Client: An aspartate on one helix of my target, a bacteriocin from Cyanophyceae, meets both chains of my antibody Fv.

The target is: MDKQKLLSSARSFGAEARANQRSSFMTKDDREDLIHTAGVAKWGDLPEELRDGLQAAWNEGFEAESKTYFS

The starting design is: VH: EVQLVESGPALVKPTQTLTLTCSFSGFSLSTAGVSVSWIRQPPGKALEWLALIGYGENYQYITYSSSLKTRLTISKDTSKSQVVLTMTNMDPVDTATYYCARLNLFPDSSYYGFDLWGRGTLVTVSS VL: QPVLTQPPSASGTPGQRVTISCSGSSSDIGIVRASWYQQVPGTAPKLLIYGSNKRASGVPDRFSGSKSATSASLAISGLQSEDEADYYCAAKDFSRPLATVFGGGTKLTVL

Consultant: Every structure and binding effect we discuss is computed, not measured. Numbering is sequential along each chain. Antibody residues are marked heavy or light, and unmarked ones, like that aspartate, D33, are the target's.

Client: What does V to I at light position 32, in CDR-L1, do?

Consultant: It outperforms the start in silico and becomes the running best. The valine rests against D33, whereas the isoleucine has no lasting partner, and hydrogen bonds to E65 and K5 disappear elsewhere. The contacts don't explain the gain.

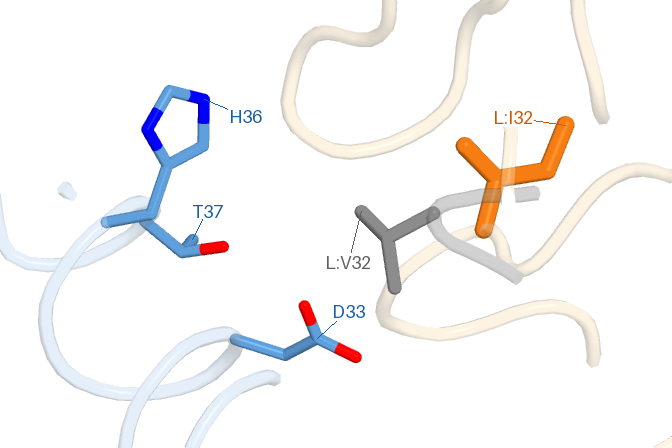
V to I at light position 32 near D33, H36 and T37, with the old side chain gray, the new orange and target residues blue. In every panel, a dashed line is a polar contact in that particular model; the discussion ignores those that don't recur across predictions.

Client: And D to K at light position 28, in the same loop?

Consultant: Predicted affinity is essentially unchanged, so the aspartate stays. Neither side chain holds on to the target, which may be why reversing the charge matters little.

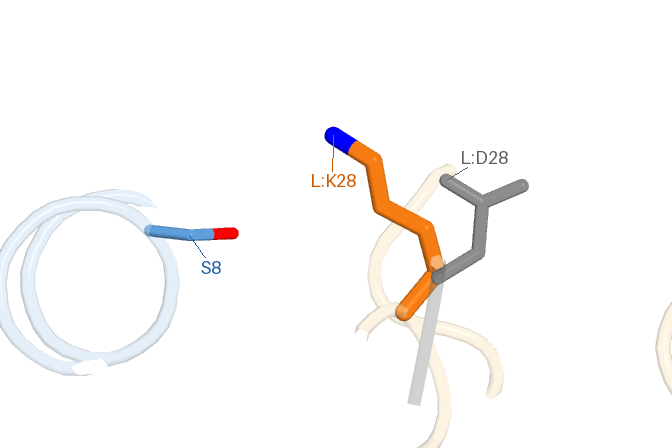
D to K at light position 28, near S8.

Client: Suppose we combine G to S at heavy position 33, S to N at heavy position 110 and I to R at light position 31?

Consultant: That is expected to reduce affinity greatly, and no reliable pose emerges. Beforehand, heavy G33 grazes N20, heavy S110 hydrogen-bonds to T27, and light I31 nestles against F13, L34 and T37. Arginine may suit that largely nonpolar patch poorly, but the trial cannot isolate a cause.

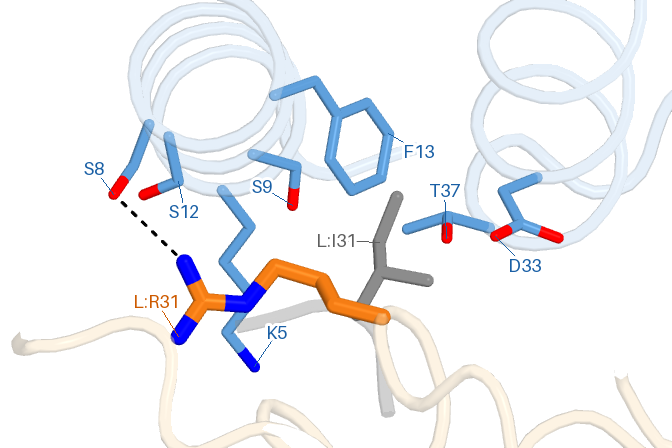
I to R at light position 31, near S9, F13, D33 and T37.

Client: What about Y to G at heavy position 59, L to R at heavy position 105 and R to Y at light position 33?

Consultant: The set underperforms badly in silico, leaving its placement uncertain. It removes the heavy Y59 ring from Y69, adds charge near N20, and gives up the salt bridges from light R33 to D30 and D33. Any of these could contribute.

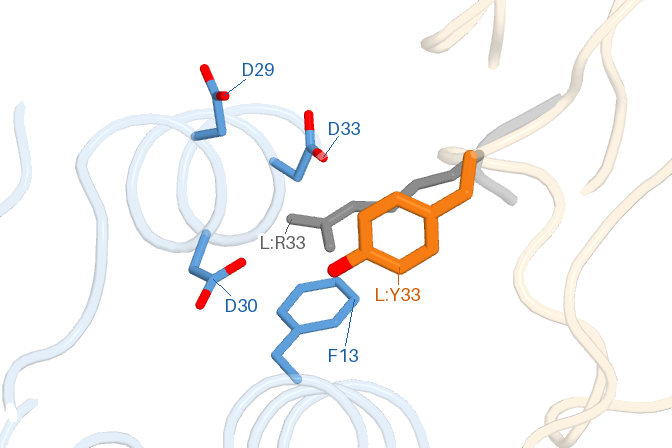
R to Y at light position 33, overlaid on the earlier pose beside F13, D30 and D33.

Client: How does Y to H at heavy position 111, in CDR-H3, fare?

Consultant: It is expected to reduce affinity. Like tyrosine, histidine lies against D29 and D33 and hydrogen-bonds to D33, so the contacts offer no clear reason. Perhaps the larger ring fits better.

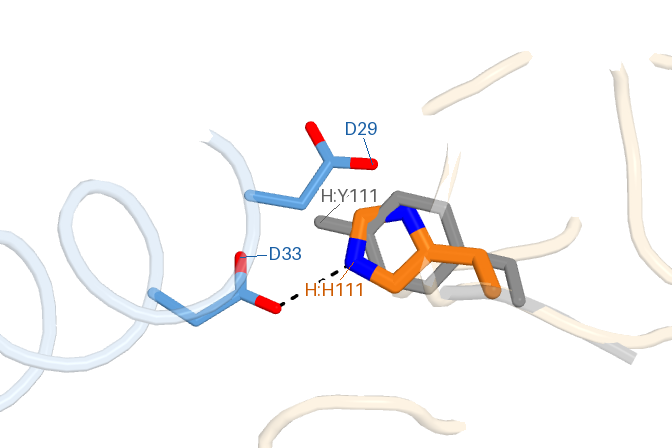
Y to H at heavy position 111, beside D29 and D33.

Client: And Y to R at that position?

Consultant: Arginine underperforms by a wide margin in silico. The tyrosine's contacts give way to no dependable pose, suggesting that positive charge near these aspartates cannot replace the ring.

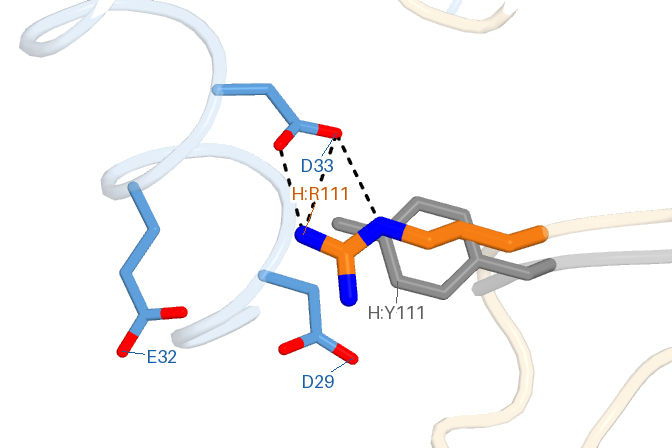
Y to R at heavy position 111, with D29, E32 and D33.

Client: What follows from S to D at heavy position 109, Y to F at heavy position 112 and F to P at light position 94?

Consultant: Together they are expected to reduce affinity sharply, and the complex cannot be modelled with confidence. An acid arrives near D29, heavy Y112, which bonds to N20, loses its hydroxyl, and proline replaces a CDR-L3 ring lying on S12 and F13. Charge repulsion or a distorted loop is plausible.

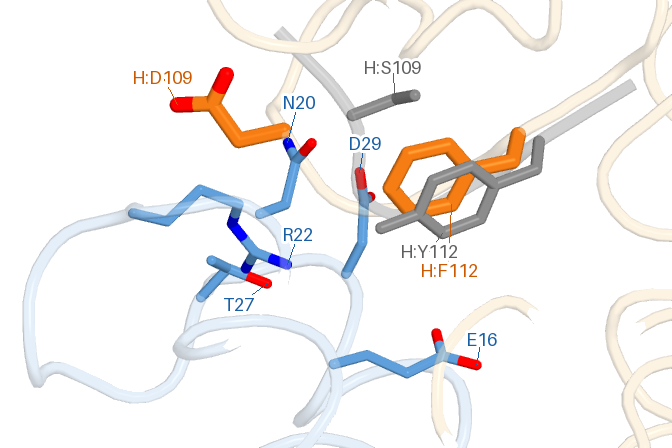
Y to F at heavy position 112 and S to D at heavy position 109, with E16, N20 and D29.

Client: Take G to Y at heavy position 56, Y to H at heavy position 61 and F to A at light position 94.

Consultant: This trial outperforms the running best in silico, and all three substitutions carry forward. In CDR-H2, heavy Y56 reaches Q21, which glycine does not, while heavy H61 keeps the contact with Y69 and adds hydrogen bonds to it and E65. Light A94 trades ring packing for a backbone hydrogen bond to S12. The new polar pairings may help, though no substitution earns sole credit.

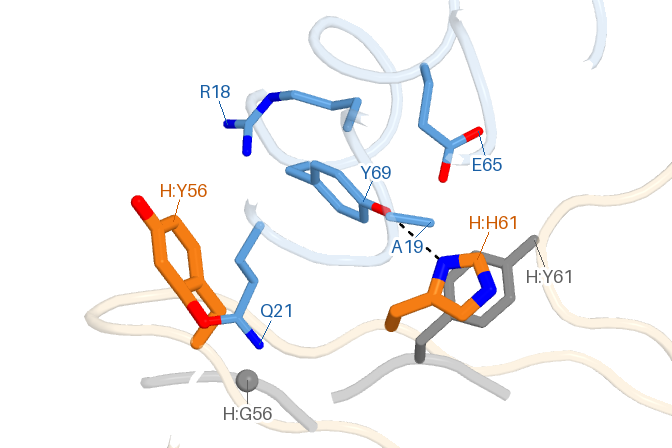
Y to H at heavy position 61 and G to Y at heavy position 56, with Q21, E65 and Y69.

Client: What of Y to N at heavy position 59, S to K at heavy position 110 and I to L at light position 31?

Consultant: In silico, they underperform severely. Heavy N59 only brushes Y69, where tyrosine covers R18, Y69 and F70. Heavy K110 loses serine's hydrogen bonds, and light L31 leaves the F13 patch. The damage may be shared.

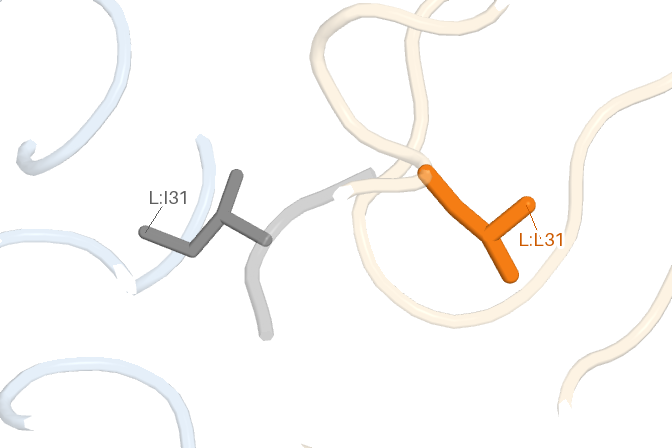
I to L at light position 31, with the old binder overlaid on the new pose and no target residue near enough to draw.

Client: What if we revert Y to G at heavy position 56?

Consultant: Expected affinity holds about level, and tyrosine stays. Its contact with Q21 goes, but heavy Y55 settles there instead. The earlier gain therefore probably owes more to heavy H61, light A94 or both.

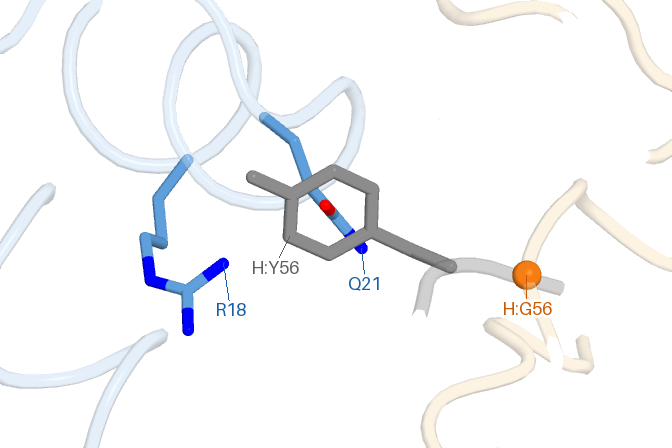
Y to G at heavy position 56, near R18 and Q21.

Client: And G to D at light position 30?

Consultant: It roughly ties in silico and isn't kept. Glycine skims S9, while aspartate hydrogen-bonds to S9 and S12. Bonds to Q21 and Y69 vanish elsewhere, possibly cancelling the benefit.

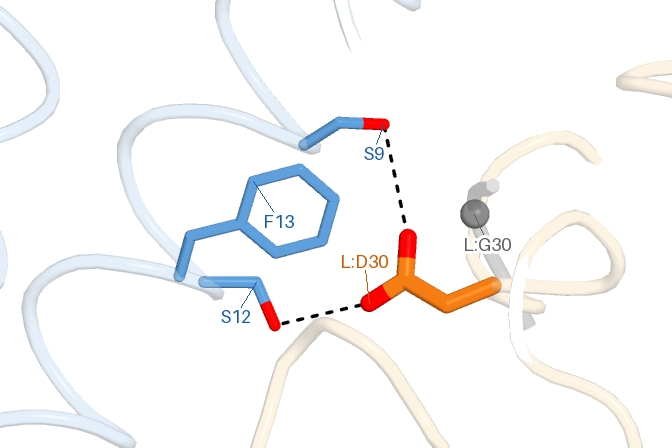
G to D at light position 30, with S9, S12 and F13.

Client: How about S to G at heavy position 110 alone?

Consultant: This is expected to reduce affinity steeply. The backbone bond to D29 survives, but those to R22 and T27 go, and light I31 slips off S9 and F13. The serine hydroxyl appears to anchor CDR-H3 to the target's loop.

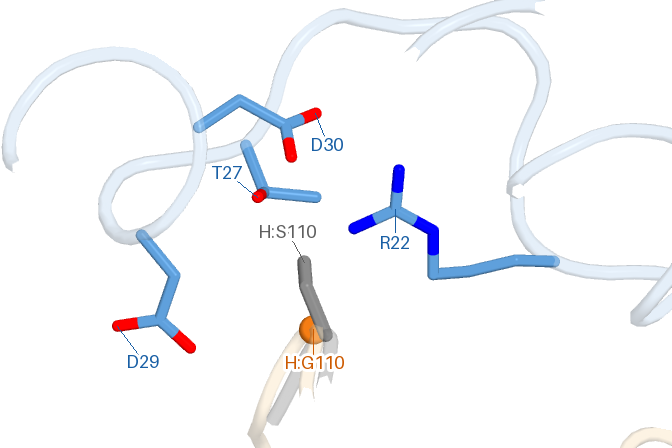
S to G at heavy position 110, among R22, T27, D29 and D30.

Client: Consider Y to N at heavy position 56, Y to R at heavy position 111 and A to V at light position 94.

Consultant: That combination falls far behind, underperforming in silico. Heavy R111 forms salt bridges with D29, E32 and D33, heavy N56 scarcely reaches Q21, and light V94 swaps its backbone bond for packing on S8 and S12. Arginine is the likeliest culprit despite those bridges, given its earlier result alone.

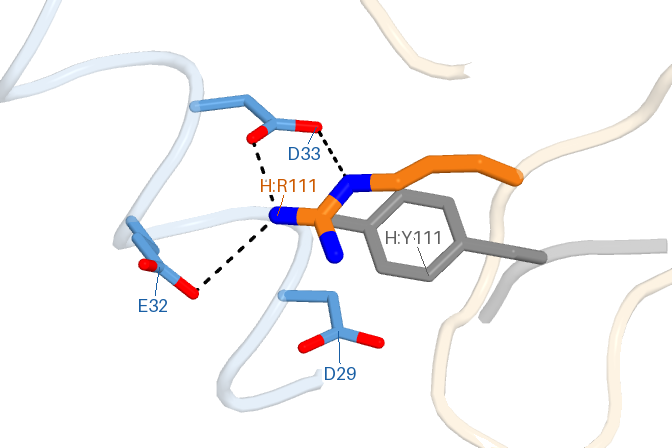
Y to R at heavy position 111, beside D29, E32 and D33.

Client: What does S to E at heavy position 110 give?

Consultant: It greatly underperforms the running best in silico. Glutamate replaces serine's hydrogen bonds to R22 and T27 with packing and a salt bridge to R22, but sits close to the like charge of D30. Repulsion and bulk probably outweigh the bridge.

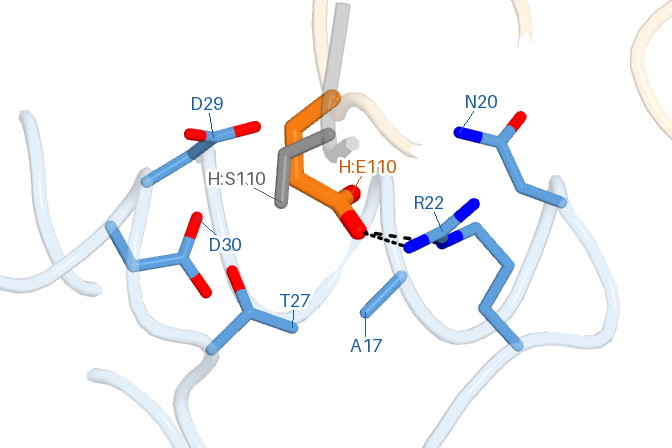
S to E at heavy position 110, among R22, T27, D29 and D30.

Client: And Y to F at heavy position 59?

Consultant: No real change in affinity is expected, so tyrosine remains. Phenylalanine lets go of R18 but still lies against Y69 and F70, suggesting that the ring matters more than the hydroxyl.

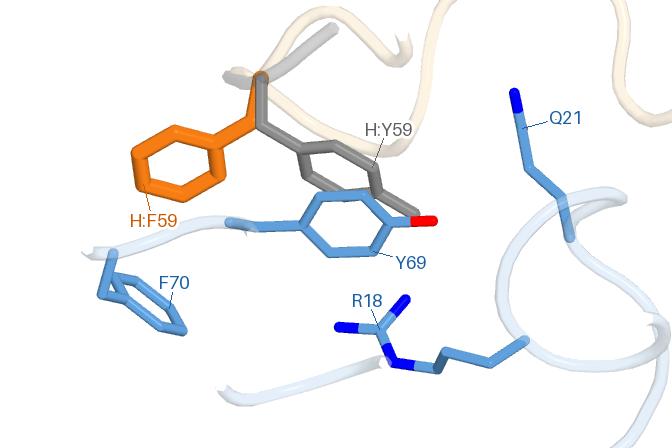
Y to F at heavy position 59, with R18, Y69 and F70.

Client: How does Y to N at heavy position 112 do?

Consultant: It is expected to enhance affinity and joins the running best. Tyrosine leans on and hydrogen-bonds to E16, whereas asparagine bonds to N20. A compact amide may fit this polar spot more comfortably.

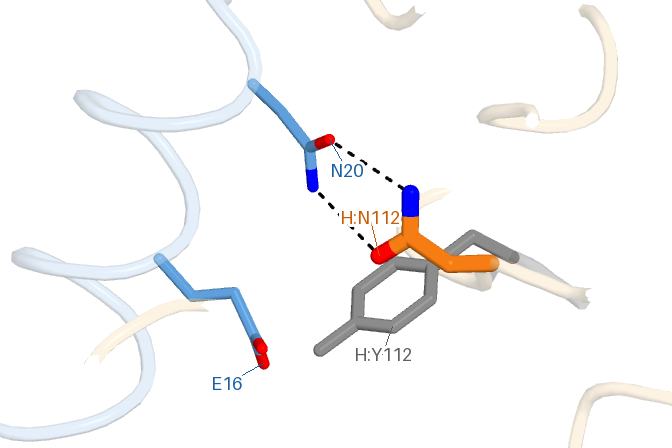
Y to N at heavy position 112, with E16 and N20.

Client: What about Y to E at heavy position 56, R to S at light position 33 and P to N at light position 97?

Consultant: They underperform drastically in silico, with no trustworthy pose. In the running best, heavy Y56 touches Q21, light R33 pairs with D30 and D33, and light P97 sits against A15, E16 and E65. Losing the salt bridges may matter, but light R33 is never changed alone.

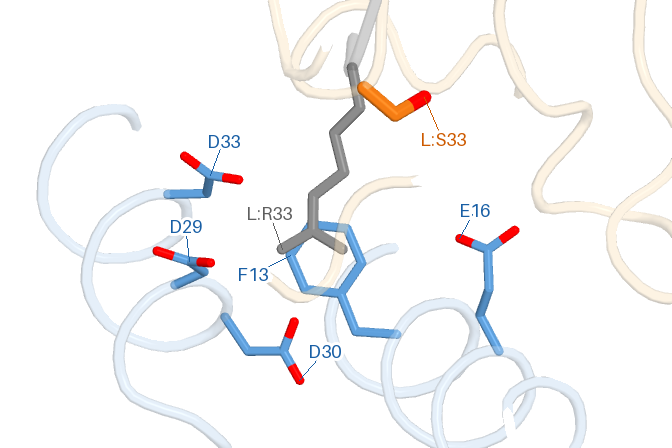
R to S at light position 33, overlaid on the earlier pose near F13, D30 and D33.

Client: Which design comes out best overall?

Consultant: The one carrying heavy Y56, H61 and N112 with light I32 and A94. It far outperforms the start in silico, and its interface is predicted with confidence.

Its sequence is: VH: EVQLVESGPALVKPTQTLTLTCSFSGFSLSTAGVSVSWIRQPPGKALEWLALIGYYENYQHITYSSSLKTRLTISKDTSKSQVVLTMTNMDPVDTATYYCARLNLFPDSSYNGFDLWGRGTLVTVSS VL: QPVLTQPPSASGTPGQRVTISCSGSSSDIGIIRASWYQQVPGTAPKLLIYGSNKRASGVPDRFSGSKSATSASLAISGLQSEDEADYYCAAKDASRPLATVFGGGTKLTVL

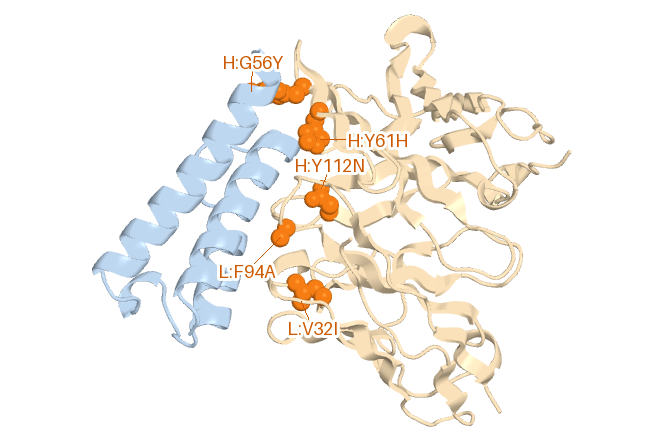
The whole final complex, with the target pale blue, the binder pale orange and side chains that differ from the start as orange spheres.

Client: So what does this target want from a binder?

Consultant: Around its acidic D29, D30 and D33, the predictions favor a small hydroxyl side chain, serine, at heavy position 110 and tyrosine at heavy position 111. They also favor asparagine at heavy position 112, facing N20, and, for unclear reasons, isoleucine at light position 32. Single substitutions support each of these.

With less certainty, they favor light R33 against the aspartates, nonpolar light I31 on the F13 patch, an aromatic ring at heavy position 59 against Y69 and F70, and hydrogen-bonding heavy H61 together with small light A94.

They argue against glycine or long charged side chains at heavy position 110, and against histidine or arginine at heavy position 111. On this surface, a new salt bridge does not appear to compensate for losing a side chain that already fits.